The target was the N-terminal domain-containing protein of an N6 adenine-specific DNA methyltransferase from Streptococcus thermophilus: MWALLNQTRGQIGLTAYKDYIFGLLFYKYLSEKATQWLGEVLRGDTWENVYGQDPVRALDYMKQKLGYAIQPKEFFKDWEAAIHEERFNIPMISDSFGHFNQQIVFEAKDDFEGIFDGMRFDSSDLGSNAQARASVMISMIELLSAP

The starting design was a 94-residue minibinder: DDEEEEEEIKELKKMFDDEEDARELRELIEMLDDDAKRILRAMLRVHRRSGGKKPKSRKKFFKELMRILRAMAFVELALRDPKFRKKLKIIYRS

This is the structural model for those sequences.
Amino acid sequence: MWALLNQTRGQIGLTAYKDYIFGLLFYKYLSEKATQWLGEVLRGDTWENVYGQDPVRALDYMKQKLGYAIQPKEFFKDWEAAIHEERFNIPMISDSFGHFNQQIVFEAKDDFEGIFDGMRFDSSDLGSNAQARASVMISMIELLSAP
Amino acid sequence: DDEEEEEEIKELKKMFDDEEDARELRELIEMLDDDAKRILRAMLRVHRRSGGKKPKSRKKFFKELMRILRAMAFVELALRDPKFRKKLKIIYRS
Repeated sequence: MWALLNQTRGQIGLTAYKDYIFGLLFYKYLSEKATQWLGEVLRGDTWENVYGQDPVRALDYMKQKLGYAIQPKEFFKDWEAAIHEERFNIPMISDSFGHFNQQIVFEAKDDFEGIFDGMRFDSSDLGSNAQARASVMISMIELLSAP
Repeated sequence: DDEEEEEEIKELKKMFDDEEDARELRELIEMLDDDAKRILRAMLRVHRRSGGKKPKSRKKFFKELMRILRAMAFVELALRDPKFRKKLKIIYRS
């Protein structure tokens, strides 16, 4: 983060950097809220199992209750696990947001207005190549994982 | 816009039973810029949509809210002060 800030001095660089950090922080909140809700409703079953039985119905149920849905393996904690296991890459996070955007009910779209708009995972602001961009994302996710 | 924003913040303040907690909320909100306040408002809207009227939900939301506000304030301080960022173990992996 410090080296990235030194490379991207000025308002635009700092604003873009904050877009990623705050978007990730909010997604972490949404992940935790969904996990808490799942813990209340699944009664020992797993989200993976329920989703695997009927993905469309499972996502619709979560959307109906929360206004959004997150597929198995696309929670913030799943990115943390991938980082720990040294298998994290940019598609993991970009695909997660792509699927998330498809799972926002129309009535809830205003709830998320503008929050993720500045998060572009192919942007040179993150790095000149996929490996550099992944390293920046790992650093941001690890920052937000600290208590 | 300004009227809606004031109403949302007013609702947050009503969640507090404790004057000390209300003071901390105000101090944290005053540290936030517009980008961070946008996140705060989004959290409120999500909370209301997902059952924010239940007493247990309000207490859980308050704990989550304060944790998130402290994290946002931490990030804003880290971004403003290079020496502070180093002390925060912000790891840039190249």

The binder's third and fourth helices covered a hydrophobic patch formed by target F22, L25, F26, Y29, F112 and I115. At the rim, binder D33, R49, K60 and R67 made salt bridges with target K18, D111, E40 and E32, respectively. All structures and outcomes here were computed rather than measured, and real binding may differ.

Each candidate was compared with the best design so far, the parent sequence. Substitutions always refer to the binder.

## Candidate 1

In R38K/F61V/S94F, the original R38 lay against target I115, F61 grazed target Y29, and S94 had no steady partner. Engineered into the parent sequence, the set was predicted to loosen binding greatly. No reliable complex emerged, leaving the cause unclear.

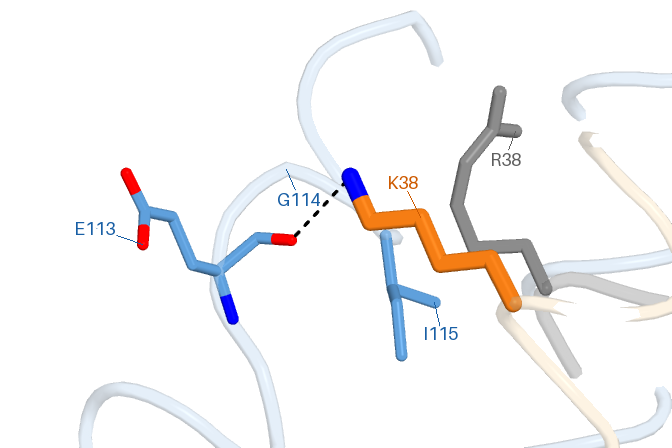
R38K beside target E113, G114 and I115, with the old side chain gray, the new one orange and the target's residues blue. Dashes in these pictures mark polar contacts in a single prediction; a bond that most other predictions lack is treated as absent in the text.

## Candidate 2

D33S/I39L/R93A replaced the partner of target K18, an isoleucine resting on target F22, F26 and I115, and a free tail residue. Versus the parent sequence, it was predicted to bind far worse. The binder shifted, and although L39 kept all three neighbors, S33 only brushed K18. The lost salt bridge may have contributed.

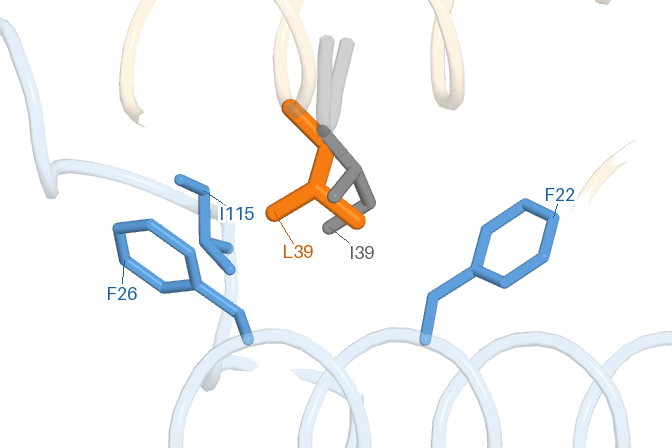
I39L with target F22, F26 and I115.

## Candidate 3

M72F/I91V/Y92R changed a methionine packed against target F22 and L25, plus tail residues skimming target S139 and V136. Honestly, it looked like a large step backward in the prediction. The binder found no dependable placement; perhaps a rigid ring fitted poorly where methionine could flex.

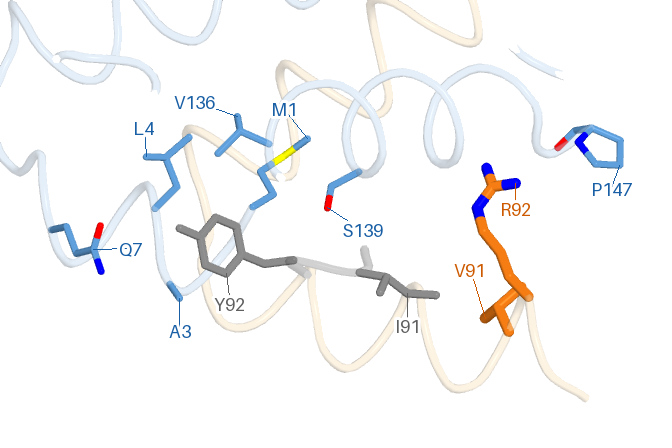
Y92R and I91V overlaid on the parent pose, near target V136 and S139.

## Candidate 4

M72K/E76A altered the same methionine and a glutamate at the fringe of target K18 and F22. Introducing the pair sharply weakened predicted binding, and the pose became uncertain. Burying a charge against F22 and L25 would be costly, though neither substitution was tested alone.

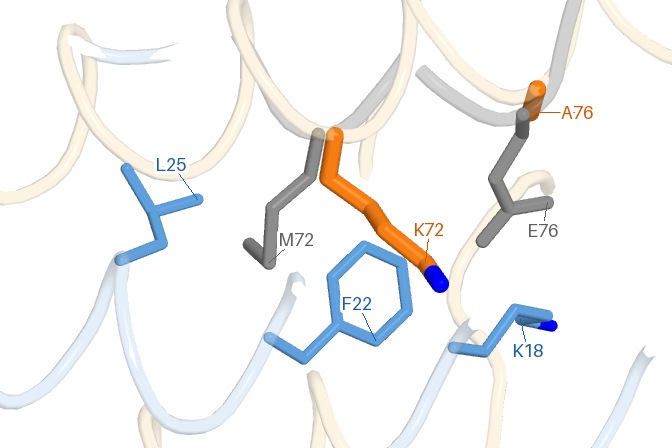
M72K and E76A overlaid on the parent pose, with target K18, F22 and L25.

## Candidate 5

In D33N/V46I/V75L, the aspartate had paired with target K18, V46 had touched target L30, K33 and F112, and V75 target I21 and F22. Against the parent sequence, it was expected to bind worse. N33 lost K18, L75 lost F22, and I46 traded L30 for Y68. Binder R49 also left target E107, A108 and D111, suggesting that extra bulk at 46 disturbed this edge.

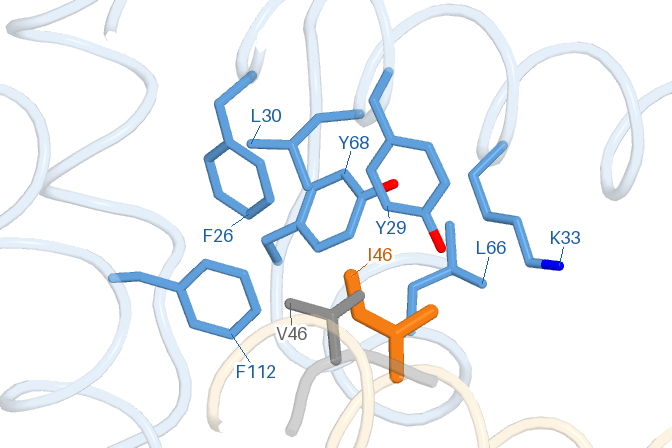
V46I among target L30, K33, Y68 and F112.

## Candidate 6

A36V/H47F enlarged an alanine lying on target F22 and a histidine just reaching target Y29 and K33. This looked like a major setback in the model, which gave no trustworthy pose. Crowding against F22 was one possible cause.

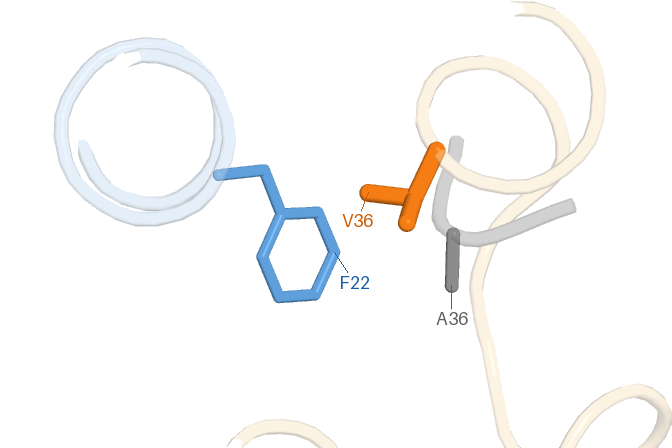
A36V overlaid on the parent pose, beside target F22.

## Candidate 7

A42V/R93E changed an alanine against target F26 and I115, and the unengaged tail arginine. Built into the parent sequence, it preserved predicted binding and was not kept. The binder shifted, with V42 touching F26, D111 and F112. Binder R38 gained hydrogen bonds to the target backbone while R49 lost one, so gains and losses may have cancelled.

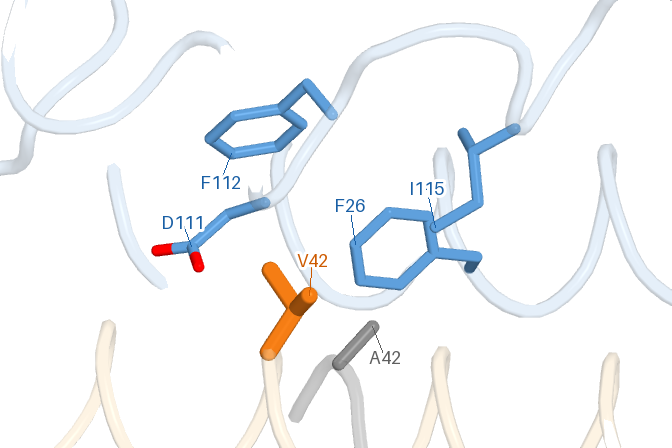
A42V with target F26, D111, F112 and I115.

## Candidate 8

R45E/K60E/E64D reversed the charges facing target D111 and E40, and shortened a glutamate that grazed target Y29. Relative to the parent sequence, computed binding was far worse, with no credible pose. Placing acids opposite acids probably introduced repulsion.

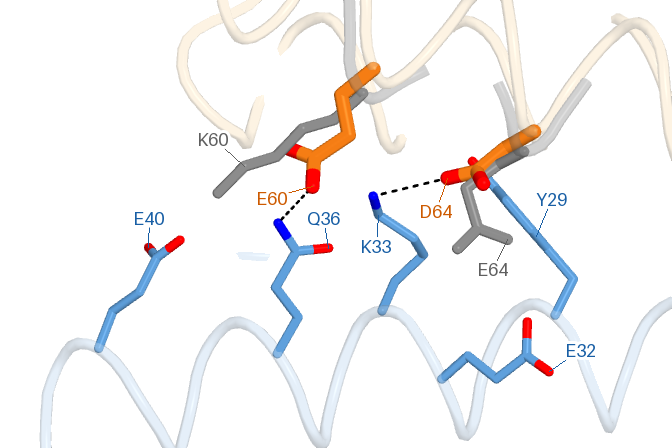
E64D and K60E near target Y29, E32, K33, Q36 and E40.

## Candidate 9

V46M/Y92M replaced the valine among target L30, K33 and F112, and the tyrosine skimming target V136. Frankly, the prediction looked much poorer. No convincing complex formed, consistent with limited room at 46, although Y92M could also have mattered.

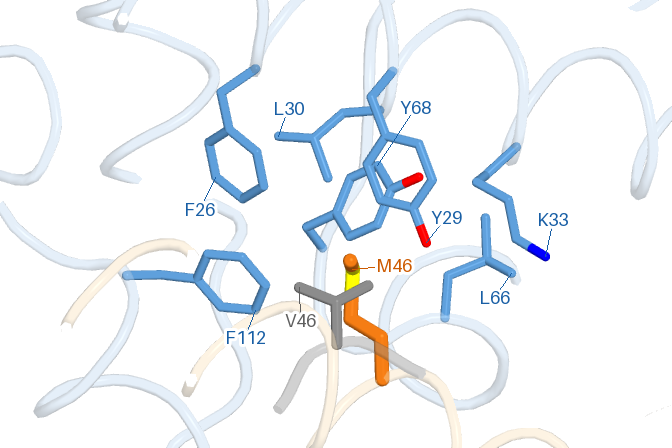
V46M among target L30, K33 and F112.

## Candidate 10

A36K/A42E/E76D charged the alanines that met target F22, F26 and I115, and shortened the glutamate near target K18. These substitutions greatly loosened modelled binding and left the placement unresolved. Charged groups likely suited this hydrophobic surface poorly.

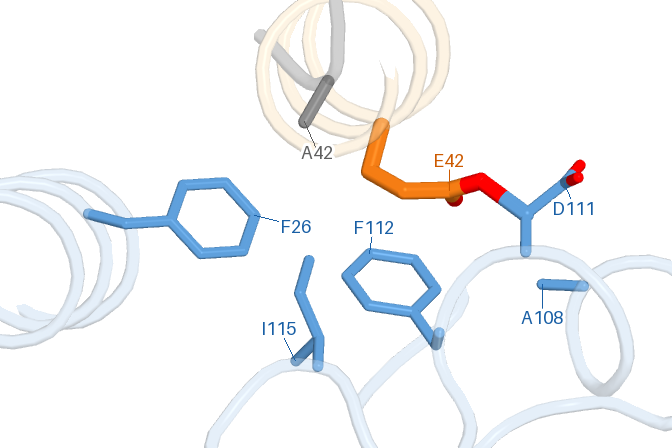
A42E with target F26, D111, F112 and I115.

## Candidate 11

E76Q/I91Y changed two marginal contacts, the glutamate by target K18 and F22 and the isoleucine by target S139. Versus the parent sequence, it was predicted to bind better, and it became the new parent. Y91 packed against target L143, Q76 still grazed F22, and binder D35 and V46 picked up target K18 and Y29. The larger ring plausibly helped anchor the tail, though Q76 may share the credit.

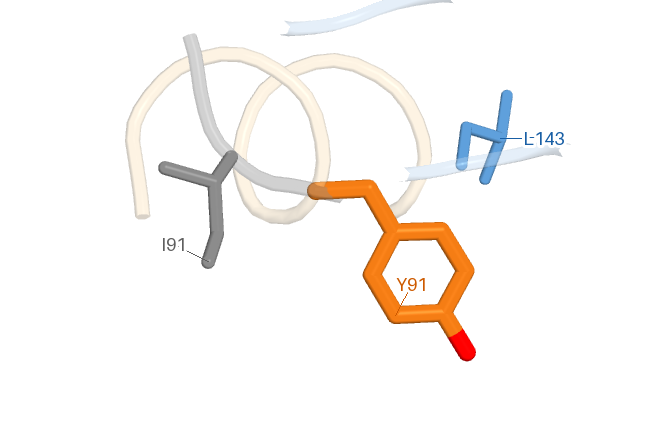
I91Y beside target L143.

## Candidate 12

V46L/F61M/Y91L replaced the valine touching target Y29, L30, K33 and F112, the phenylalanine near Y29, and the tyrosine on target L143. In the model, this looked like a large step backward. L91 had no steady contact, L46 moved toward target G67 and Y68, and binder R49 swapped target D111 for E107. Both the freed tail and the displaced edge could have hurt.

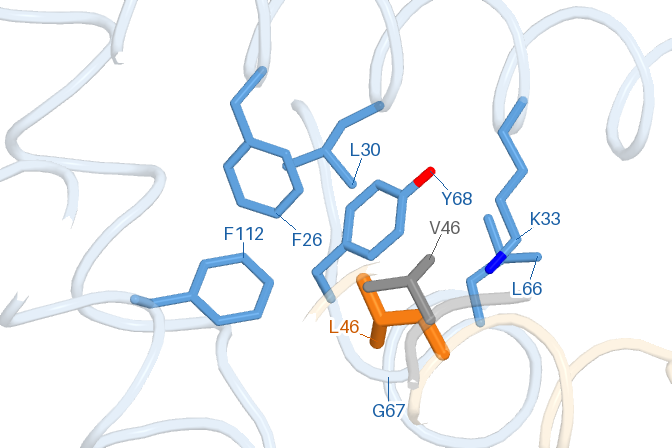
V46L with target L30, K33, G67, Y68 and F112.

## Candidate 13

In L79M/Y92L, the leucine had rested on target K18, and the tyrosine now lay on target Y17, M140 and L143. The pair left predicted binding about unchanged and was not adopted. M79 reached target L14, while L92 disengaged, suggesting that the tyrosine's packing was dispensable.

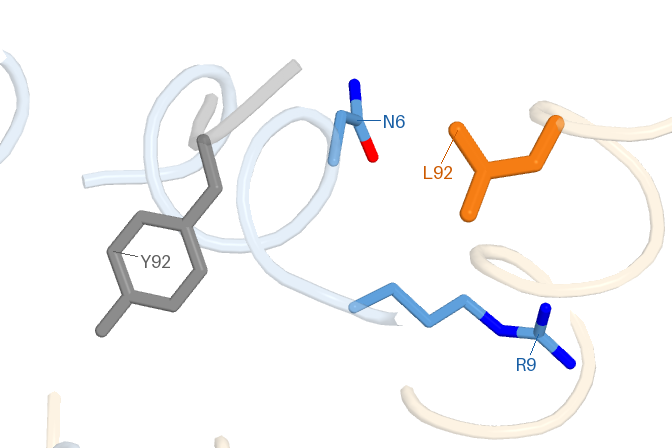
Y92L near target N6 and R9, with the old binder overlaid on the new pose.

## Candidate 14

R67D/Y92L paired that tail substitution with reversal of an arginine close to the like-charged target K28. Compared with the parent sequence, it was expected to bind equally well, so the parent stayed. D67 found no steady partner, and L92 touched target Y17, S139 and M140. Binder E64 gained a hydrogen bond to target Q36 as S50 lost one to K33, perhaps an even trade.

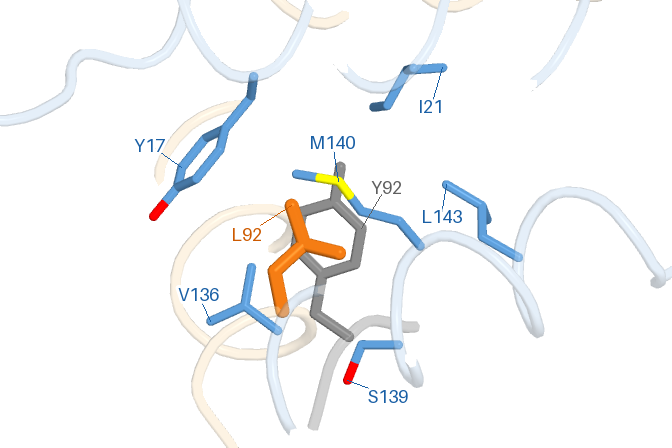
Y92L with target Y17, S139, M140 and L143.

## Candidate 15

F61R/L79Y changed the phenylalanine bordering target Y29 and the leucine on target K18. Honestly, it looked far weaker in the prediction. With no reliable pose, contacts could not explain why, though every candidate replacing F61 fared badly.

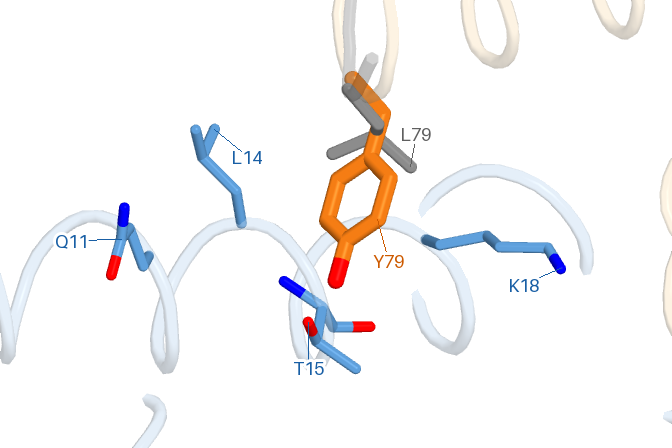
L79Y overlaid on the parent pose, near target Q11, L14, T15 and K18.

## Candidate 16

In K60F/A71V/L88F, the lysine had leaned on target Q36, the alanine had scarcely reached target L25, and the leucine had no steady partner. Engineered into the parent sequence, the set tightened predicted binding and was carried forward. The binder shifted, with F60 spreading over target Y29, E32, K33 and Q36, V71 meeting L25, and F88 meeting target S139. Each larger hydrophobic group probably filled spare space, but their shares could not be separated.

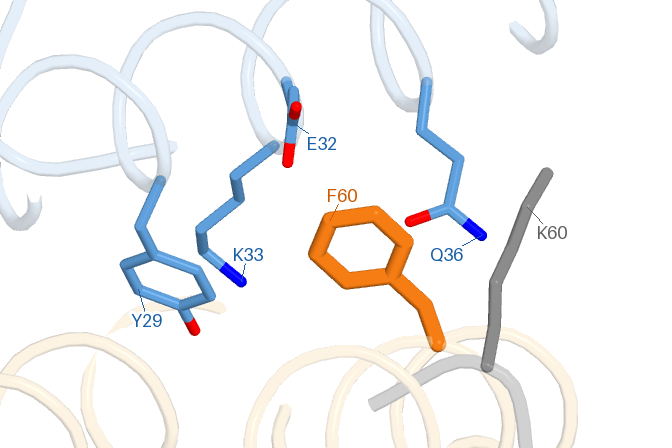
K60F with target Y29, E32, K33 and Q36.

## Candidate 17

I39L/A42P/R45K altered the isoleucine on target F22, F26 and I115, the alanine on the latter two, and the arginine against target D111. Versus the parent sequence, it was predicted to bind worse. P42 and K45 kept their partners, but L39 and binder R38 both lost I115. Proline, lacking a backbone amide hydrogen, may have strained the helix.

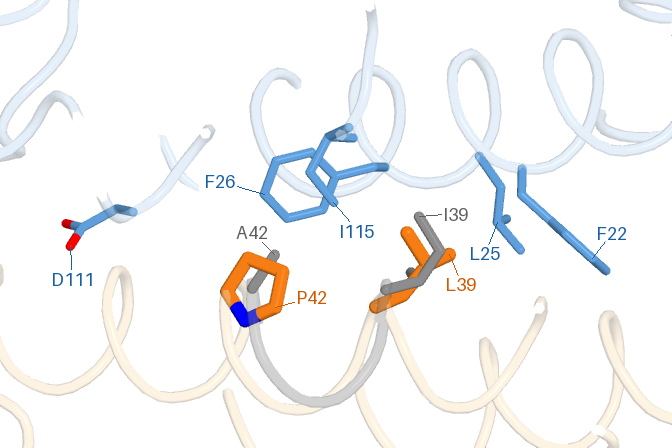
I39L and A42P with target F22, F26 and I115.

## Candidate 18

A42P/Q76E/S94L changed the alanine on target F26 and I115, the glutamine grazing target F22, and the free terminal serine. The modelled result looked like a step backward. The binder shifted; E76 paired with target K18 and L94 reached target Y17 and V136, but binder D33, A36 and R38 lost K18, F22 and I115, respectively. Proline was again a suspect, though never isolated.

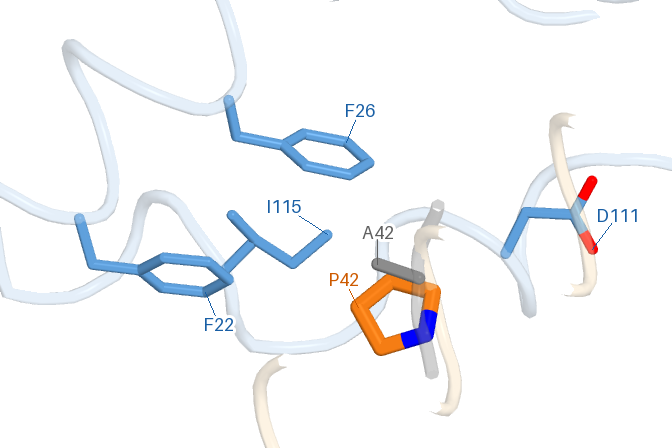
A42P with target F22, F26, D111 and I115.

## The resulting design

The best design was candidate 16, carrying K60F/A71V/E76Q/L88F/I91Y: DDEEEEEEIKELKKMFDDEEDARELRELIEMLDDDAKRILRAMLRVHRRSGGKKPKSRKFFFKELMRILRVMAFVQLALRDPKFRKKFKIYYRS

It was predicted to bind far better than the start, with a confidently modelled interface. Its tail had rearranged: binder F84 now covered target L143, while K89 and Y91 made backbone hydrogen bonds to target I12, and Y91 also to L14.

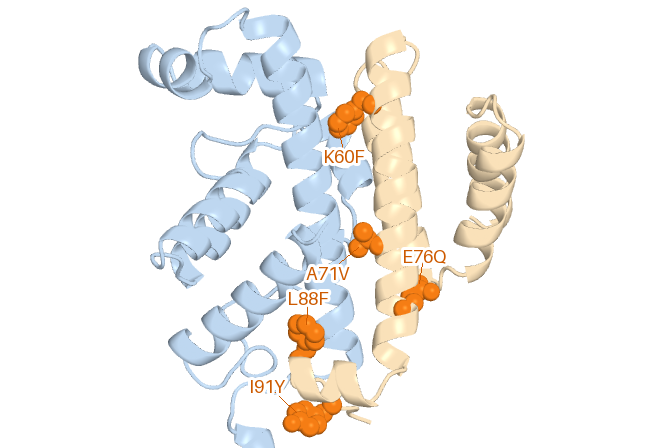
The whole final complex, with the target pale blue, the binder pale orange and side chains differing from the start as orange spheres.

For this target, the predictions favor a hydrophobic core of binder I39, M43, I68, M72 and V75 over target F22, L25, F26 and Y29. They favor small side chains at binder 36 and 42, and valine rather than anything larger at 46. Added bulk appears welcome as phenylalanine at 60 and 88, valine at 71 and tyrosine at 91, although these arrived in groups. At the rim, they favor keeping binder D33 opposite target K18, and R45 and R49 by target D111, while positions 67 and 92 appear more tolerant.

The predictions argue against charges at binder 36, 42 or 72, acids facing the target's acidic rim, proline at 42 and replacing F61, with the caveat that each was tried only alongside other substitutions.